Engineer: The target is an ASCH domain-containing protein from Lactococcus: MKNHELKLDIRYFDDVKYGKKNFEIRNNDRDFKVGDILELKRFDGSRYVADVGVLGNPYMPVDKEQADTIKVRIKWMSRHLDDYNKLLEDAGLSFSSESVGLTLAIESVINDYFHTNTLPDGYVVLGVDLVKVVEG

The starting design is a 65-residue minibinder: MSEKLKEQVKFMIEKIHELMFGKPLSEEDDEELLSLIHELREIIKNKLPADEVKERVKRLAEKYD

In silico complex, binder last:
Amino acid sequence: MKNHELKLDIRYFDDVKYGKKNFEIRNNDRDFKVGDILELKRFDGSRYVADVGVLGNPYMPVDKEQADTIKVRIKWMSRHLDDYNKLLEDAGLSFSSESVGLTLAIESVINDYFHTNTLPDGYVVLGVDLVKVVEG
Amino acid sequence: MSEKLKEQVKFMIEKIHELMFGKPLSEEDDEELLSLIHELREIIKNKLPADEVKERVKRLAEKYD
């Protein structure tokens, strides 16, 4: 079981922290496995940041060790994605636009990152759950 | 493709999606999921009867519901 330290963009950090987003899209250049931990640090695109609770400007640049941090556990990885994409094509559908029951959240993030409806080669979707820290 | 087959295909794709992006499957069940994807592709291409494959998809989805 590995611990992977990653930056998480401020656009998505709170969604993950409060359970509104339960997946991550990452380049699989770190050999992710189910059961691994992702240590996600709030990042504004340039600097690590922390929420200081000041109305109107809530994030202060900080050193990495002081950045807002959440831990999540990988619960599933997108397996058979190529085969599933081919199934959708055969049915006249696209990956994220097929009928009722599909989650638009994954499609939206893919579009935000890559301006496409498909996941680029080398990327995976990681299903994640928050790791609860029990204090003393 | 008949209306019945279209509805069956739509149901199976929805359940396959739920299985792909849901709870971890055992190795055996993951192999079954891949087999079902391939069989559904053949059903679509050749307009085959879907009843048996639909029941297998339903059973697998219920196991991980």

Where do they meet?

Analyst: Binder helices 1 and 2 lie against a target patch offering hydrophobic side chains such as Trp76, Tyr84, Leu87, Phe95 and Leu102, alongside polar Arg79, His80, Asp83 and Asp90. Here, Val34 and every residue numbered 75 or higher belong to the target, and the rest to the binder. All structures and binding outcomes are model predictions, so experiments might show something different.

Engineer: In your view, does Gly22→Met + Pro24→Gln push predicted affinity up or down?

Analyst: Neither, it seems. Gly22, in helix 1, only grazes target Trp76, and methionine finds no lasting contact. In the loop, Gln24 trades proline's faint touch on Lys75 for packing against Val34. These peripheral changes apparently count for little, so the starting sequence remains the working design.

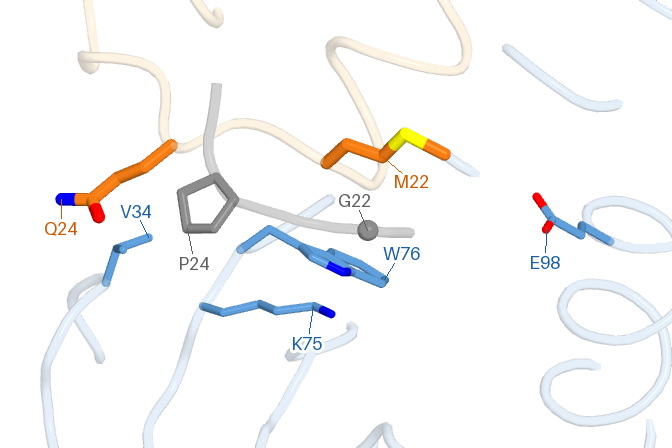
Gly22→Met + Pro24→Gln near target Val34, Lys75 and Trp76, with old side chains gray, new ones orange and target residues blue. These views use one predicted model apiece and draw its polar contacts as dashes; the discussion ignores those that don't recur across predictions.

Engineer: Is the binder predicted to be worse after Leu34→Arg + His38→Lys?

Analyst: No, about the same. On helix 2, Arg34 keeps leucine's packing against target His80 but loses Asp83, while Lys38 gives up histidine's hydrogen bond to Asp83. Neither positive side chain forms a salt bridge with that aspartate, and neither is kept.

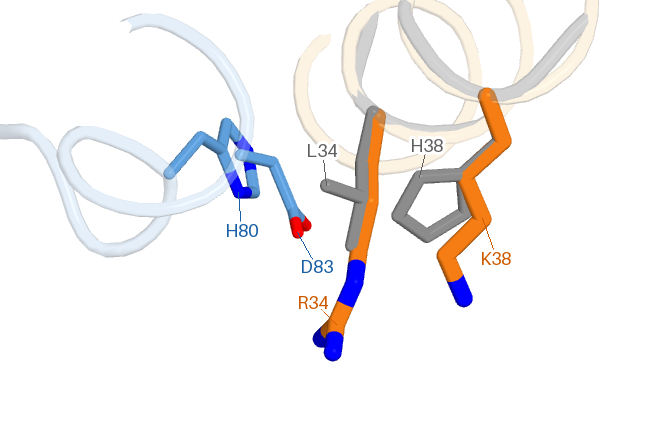
Leu34→Arg + His38→Lys beside target His80 and Asp83.

Engineer: How is modelled binding affected by His38→Ala + Leu40→Met?

Analyst: Very negatively, with no reliable bound arrangement. Alanine cannot hydrogen-bond to target Asp83, and flexible methionine replaces a leucine resting on Leu87. Lys38 loses the same bond harmlessly, so that loss alone seems an insufficient explanation.

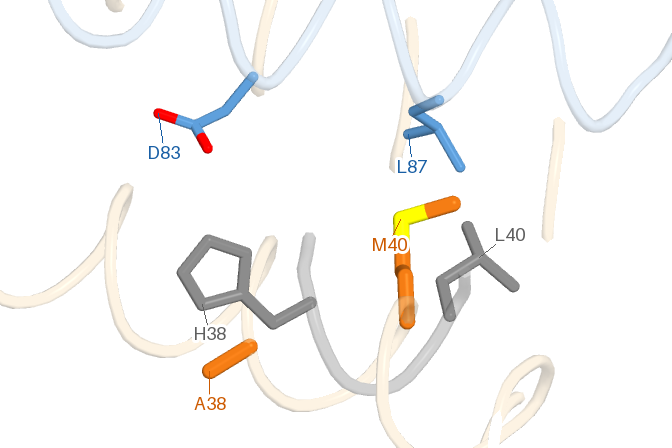
His38→Ala + Leu40→Met with target Asp83 and Leu87.

Engineer: Tell me what Glu14→Ser + Gly22→Ala + Ile37→Val does to predicted affinity.

Analyst: It leaves it about unchanged. Ser14, in helix 1, drops glutamate's contact with target Val100, and Ala22 makes no stable contact. On helix 2, Val37 packs against Asp83 and Leu87 just as isoleucine does, suggesting a slightly smaller branched side chain suffices. The working design stays.

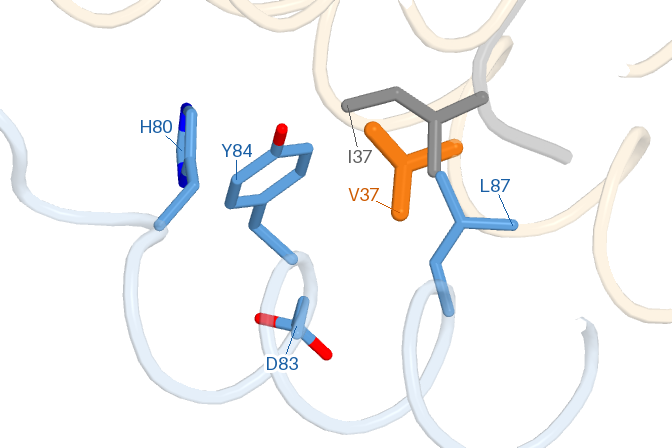
Ile37→Val near target Asp83 and Leu87.

Engineer: Would you expect Ile13→Asp + Leu34→Ala to move affinity up or down?

Analyst: Down. Ile13, in helix 1, lies against target Leu87 and Leu93. Aspartate instead contacts Phe95 and hydrogen-bonds to Tyr84, while the bonds from His17 and His38 disappear. Ala34 hardly reaches His80. Placing a charge among hydrophobic residues and shrinking position 34 could both contribute.

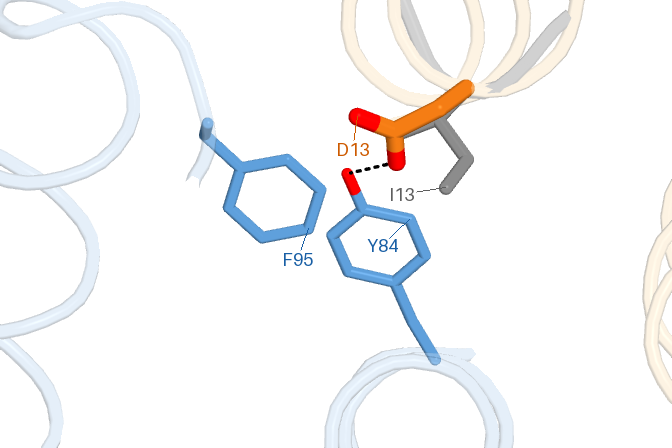
Ile13→Asp beside target Tyr84 and Phe95.

Engineer: Does Gly22→Gln + Ser35→Glu make a worse binder in the predictions?

Analyst: No, a better one, and it becomes the working design. The contacts don't explain why: Gln22 only brushes target Trp76, like glycine, and position 35 has no lasting target contact either way. Both new residues generally favor helices more than the old ones, which might help.

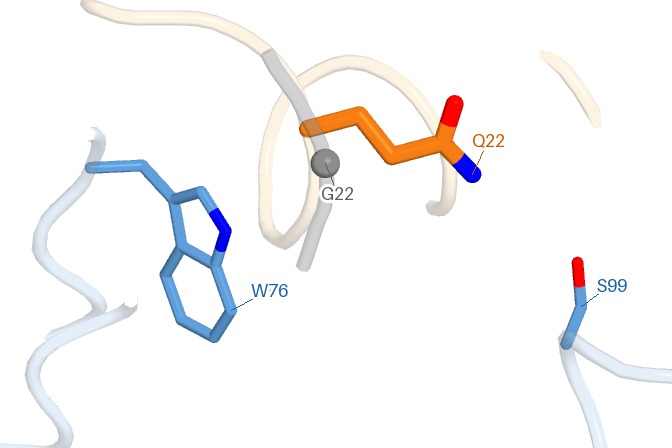
Gly22→Gln near target Trp76 and Ser99.

Engineer: How does computed binding respond to Lys23→Arg + Asp30→Phe?

Analyst: It falls sharply, and the binder cannot be placed with confidence. Asp30, in helix 2, forms a salt bridge with target Arg79 and hydrogen-bonds to His80. Phenylalanine's side chain can do neither, making it a likelier cause than the conservative swap of loop residue Lys23, which merely skims Lys75 and Trp76.

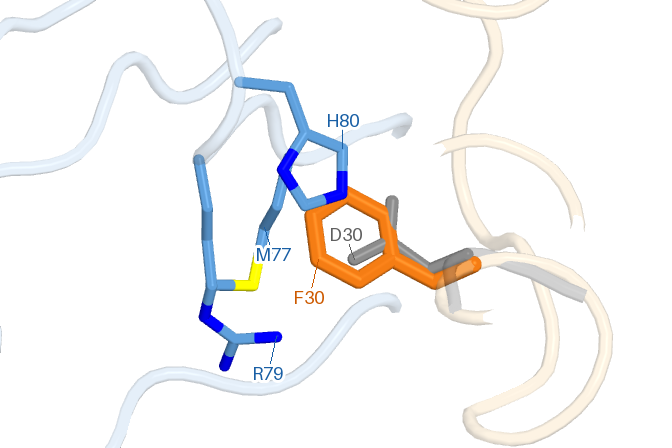
Asp30→Phe with target Arg79 and His80.

Engineer: Tell me the predicted effect of Phe21→Gly + Leu25→Lys + His38→Tyr on affinity.

Analyst: It lowers it greatly, leaving no convincing complex. Phe21, in helix 1, packs against target Trp76, Tyr84 and Leu102, and glycine would leave that space empty. That is a plausible cause, though the variant also puts a charge in the loop near Val34 and a larger ring by Asp83.

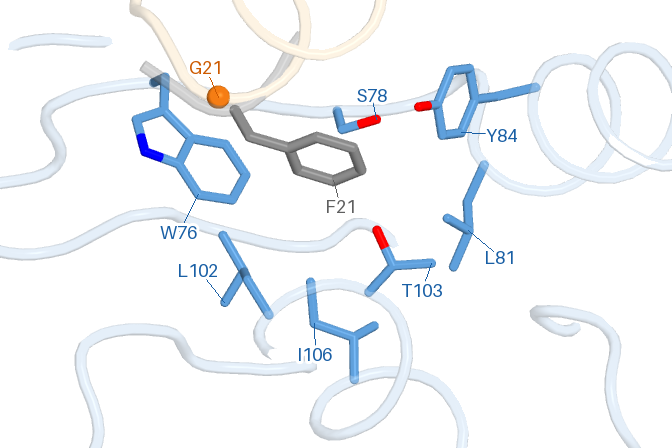
Phe21→Gly among target Trp76, Tyr84, Leu102 and Ile106.

Engineer: Up or down for modelled affinity with Leu25→Ser + Ile37→Pro + Arg41→Tyr?

Analyst: Far down, with no dependable pose. Proline probably distorts helix 2 where Ile37 meets target Asp83 and Leu87, and tyrosine cannot replace Arg41's salt bridge to Asp90. Leu25 has only a glancing contact to lose, but the effects cannot be separated.

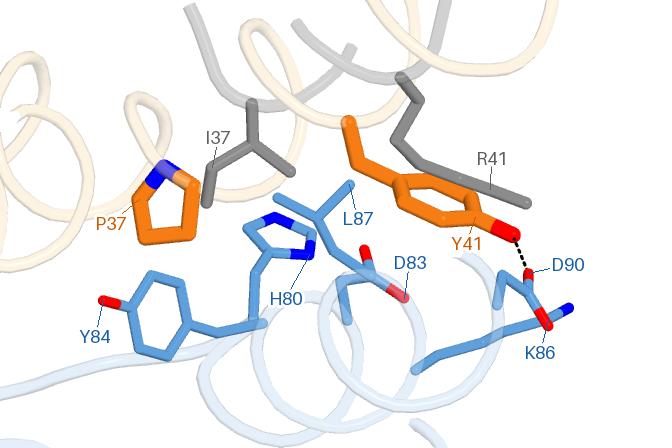
Ile37→Pro + Arg41→Tyr near target Asp83, Leu87 and Asp90.

Engineer: Is Ile13→Leu + Glu14→Gln + Leu25→Phe predicted to bind worse than the working design?

Analyst: Yes, it binds worse. Ile13 here touches both target Leu87 and Phe95, whereas leucine retains only Leu87. Gln14 and Phe25 lose faint contacts with Phe95 and Val34, respectively. Shape may therefore matter at position 13, beyond simply being hydrophobic.

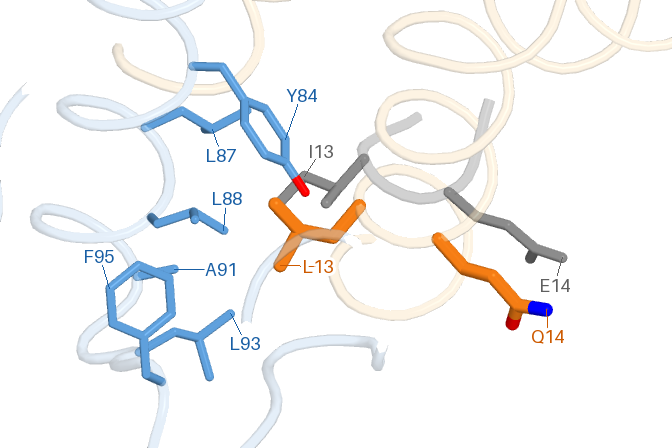
Ile13→Leu + Glu14→Gln beside target Leu87 and Phe95.

Engineer: How is predicted binding affected by Val9→Lys + Met20→Trp + Arg41→Asn?

Analyst: Very negatively, and no trustworthy placement emerges. In helix 1, tryptophan may crowd the space Met20 occupies against target His80 and Tyr84, while Lys9 brings charge near Ala91. Short, neutral asparagine also forfeits the salt bridge to Asp90. Any of these could be responsible.

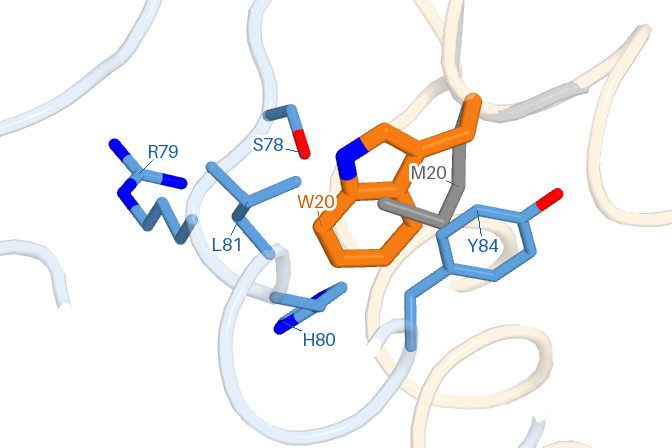
Met20→Trp near target His80, Leu81 and Tyr84.

Engineer: Tell me what Leu40→Val + Ile44→Val + Asp65→Gln does to computed affinity.

Analyst: It lowers it, although the contact partners persist: Val40 still meets target Leu87, and Val44 still meets Asp90 and Ala91. Position 65, at the chain's end, stays off the target. Perhaps the smaller valines pack less fully or support helix 2 less well.

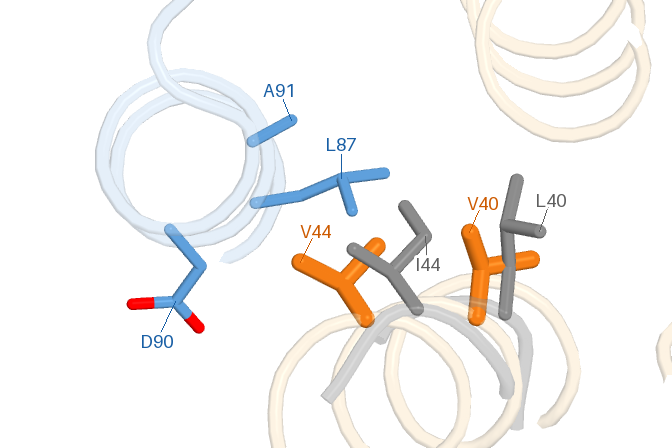
Leu40→Val + Ile44→Val with target Leu87, Asp90 and Ala91.

Engineer: Which way do you think Phe21→Met + Gln22→Asp + Ile44→Pro sends predicted affinity?

Analyst: Down. Met21 keeps the backbone hydrogen bond and packing with target Trp76 and reaches Ile106, but loses Tyr84 and Leu102. Asp22 remains marginal, Pro44 loses Asp90 and Ala91, and His17's bond to Tyr84 goes. Reduced packing on both helices probably contributes.

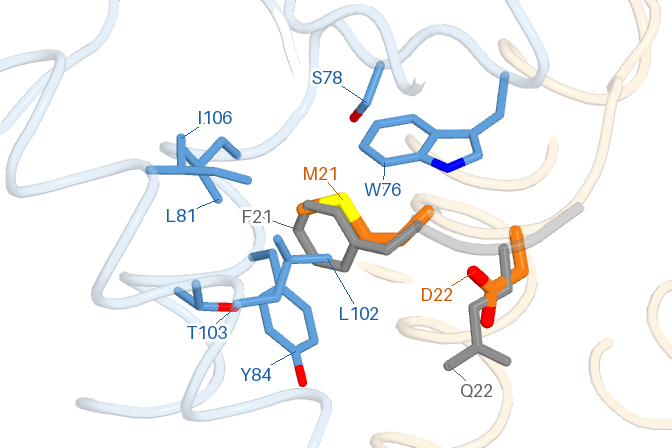
Phe21→Met + Gln22→Asp near target Trp76, Tyr84, Leu102 and Ile106.

Engineer: Is the modelled binder worse after Ile13→Tyr + Asp30→His?

Analyst: Yes, far worse, without a credible bound structure. Tyrosine may be too bulky for Ile13's place between target Leu87 and Phe95, and histidine lacks the negative charge that pairs Asp30 with Arg79. Both positions have now fared poorly with every replacement, though never changed alone.

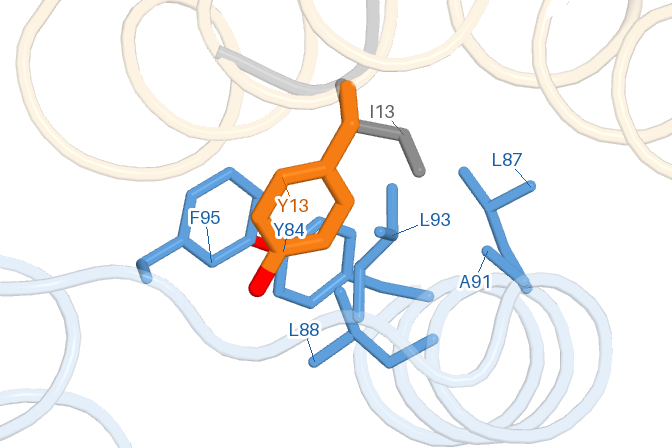
Ile13→Tyr among target Tyr84, Leu87 and Phe95.

Engineer: What happens to expected binding with Phe21→Lys + Lys23→Ile + Leu34→Tyr?

Analyst: It drops steeply, and the pose becomes uncertain. Lysine would put a charge where Phe21 nestles among target Trp76, Tyr84 and Leu102, which is probably costly. The loop's lost lysine and the larger ring by His80 and Asp83 may add to that.

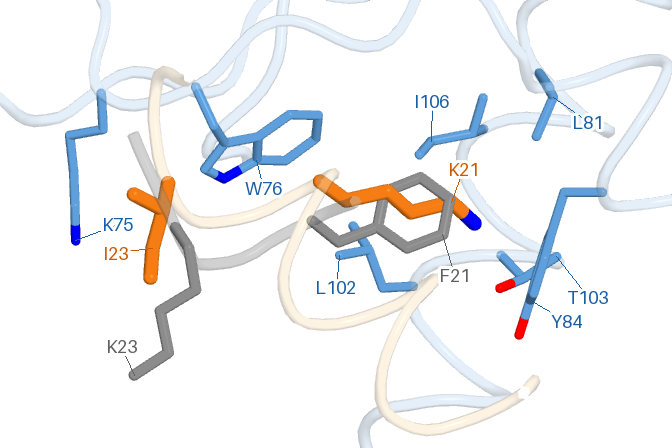
Phe21→Lys + Lys23→Ile near target Lys75, Trp76 and Leu102.

Engineer: Tell me how His17→Phe + His38→Asn + Leu40→Ile changes predicted affinity.

Analyst: It raises it greatly, giving a new working design. In helix 1, His17 hydrogen-bonds to target Tyr84 and Ser99. Phenylalanine gives up those bonds but packs against both residues and adds Leu102, while Ile13 gains Tyr84. Asn38 hardly touches Asp83, and Ile40 keeps Leu87. Better hydrophobic packing at 17 is a plausible explanation, though no variant isolates it.

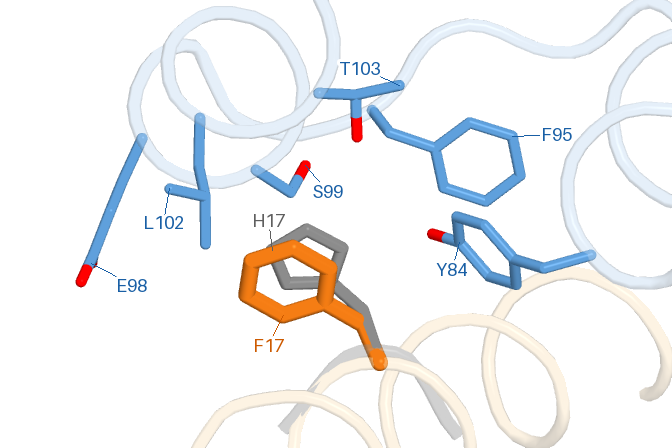
His17→Phe beside target Tyr84, Ser99 and Leu102.

Engineer: Do you expect Glu7→Arg + Glu32→Ile + Lys47→Gly to push affinity up or down?

Analyst: Up, and all three edits carry forward. These positions, in helix 1, helix 2 and a loop, make no sustained target contact before or after. Met1 newly meets target Leu93 and Asp30 loses packing against His80, but the contacts leave the gain largely unexplained.

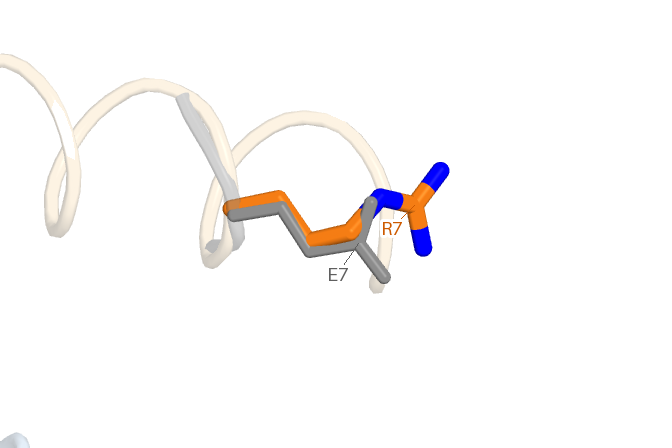
Glu7→Arg, with no target residue close enough to be drawn.

Engineer: Is Phe17→Tyr + Glu31→Gln + Ile40→Leu a worse binder by prediction?

Analyst: Yes, much worse, with no well-defined complex. Glu31 has no stable target contact, and Leu40 sits against Leu87 in earlier designs. Suspicion therefore falls on tyrosine's added hydroxyl, which may not fit where Phe17 meets target Tyr84, Ser99 and Leu102.

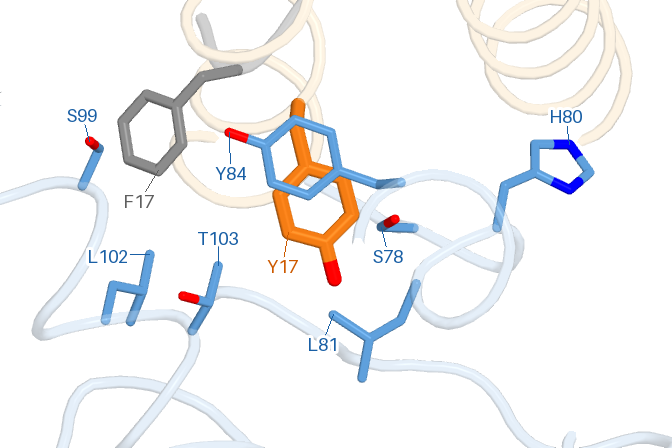
Phe17→Tyr among target Tyr84, Ser99 and Leu102.

Engineer: Which design comes out best overall?

Analyst: The one carrying Glu7→Arg + His17→Phe + Gly22→Gln + Glu32→Ile + Ser35→Glu + His38→Asn + Leu40→Ile + Lys47→Gly. It is predicted to bind far better than the start, with a confidently modelled interface: MSEKLKRQVKFMIEKIFELMFQKPLSEEDDEILLELINEIREIIKNGLPADEVKERVKRLAEKYD

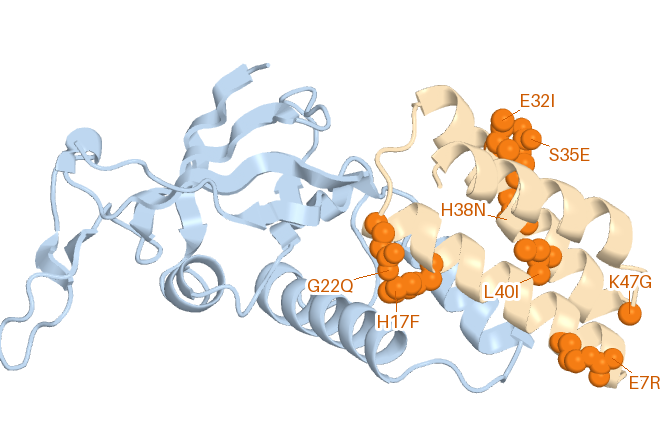
The final complex, with the target pale blue, the binder pale orange and side chains that differ from the start as orange spheres.

Engineer: What does this target want from a binder?

Analyst: The predictions favor closely fitted hydrophobic side chains on helix 1: Ile13 against target Tyr84, Leu87 and Phe95, Met20 against His80 and Tyr84, and phenylalanines at 17 and 21 against Tyr84 and Leu102, with Phe21 also covering Trp76. On helix 2, they favor isoleucines at 37, 40 and 44 along target Leu87 to Ala91, with valine tolerated at 37. Charged partners flank that packing, Asp30 for target Arg79 and Arg41 for Asp90, while the hydrogen bond from position 38 appears dispensable.

Since the edits come in groups, the cautions are inferences. The predictions favor avoiding charge at 13 or 21, larger rings at 13, 17 or 20, smaller side chains at 21, 40 or 44, proline in helix 2, and the loss of either salt bridge.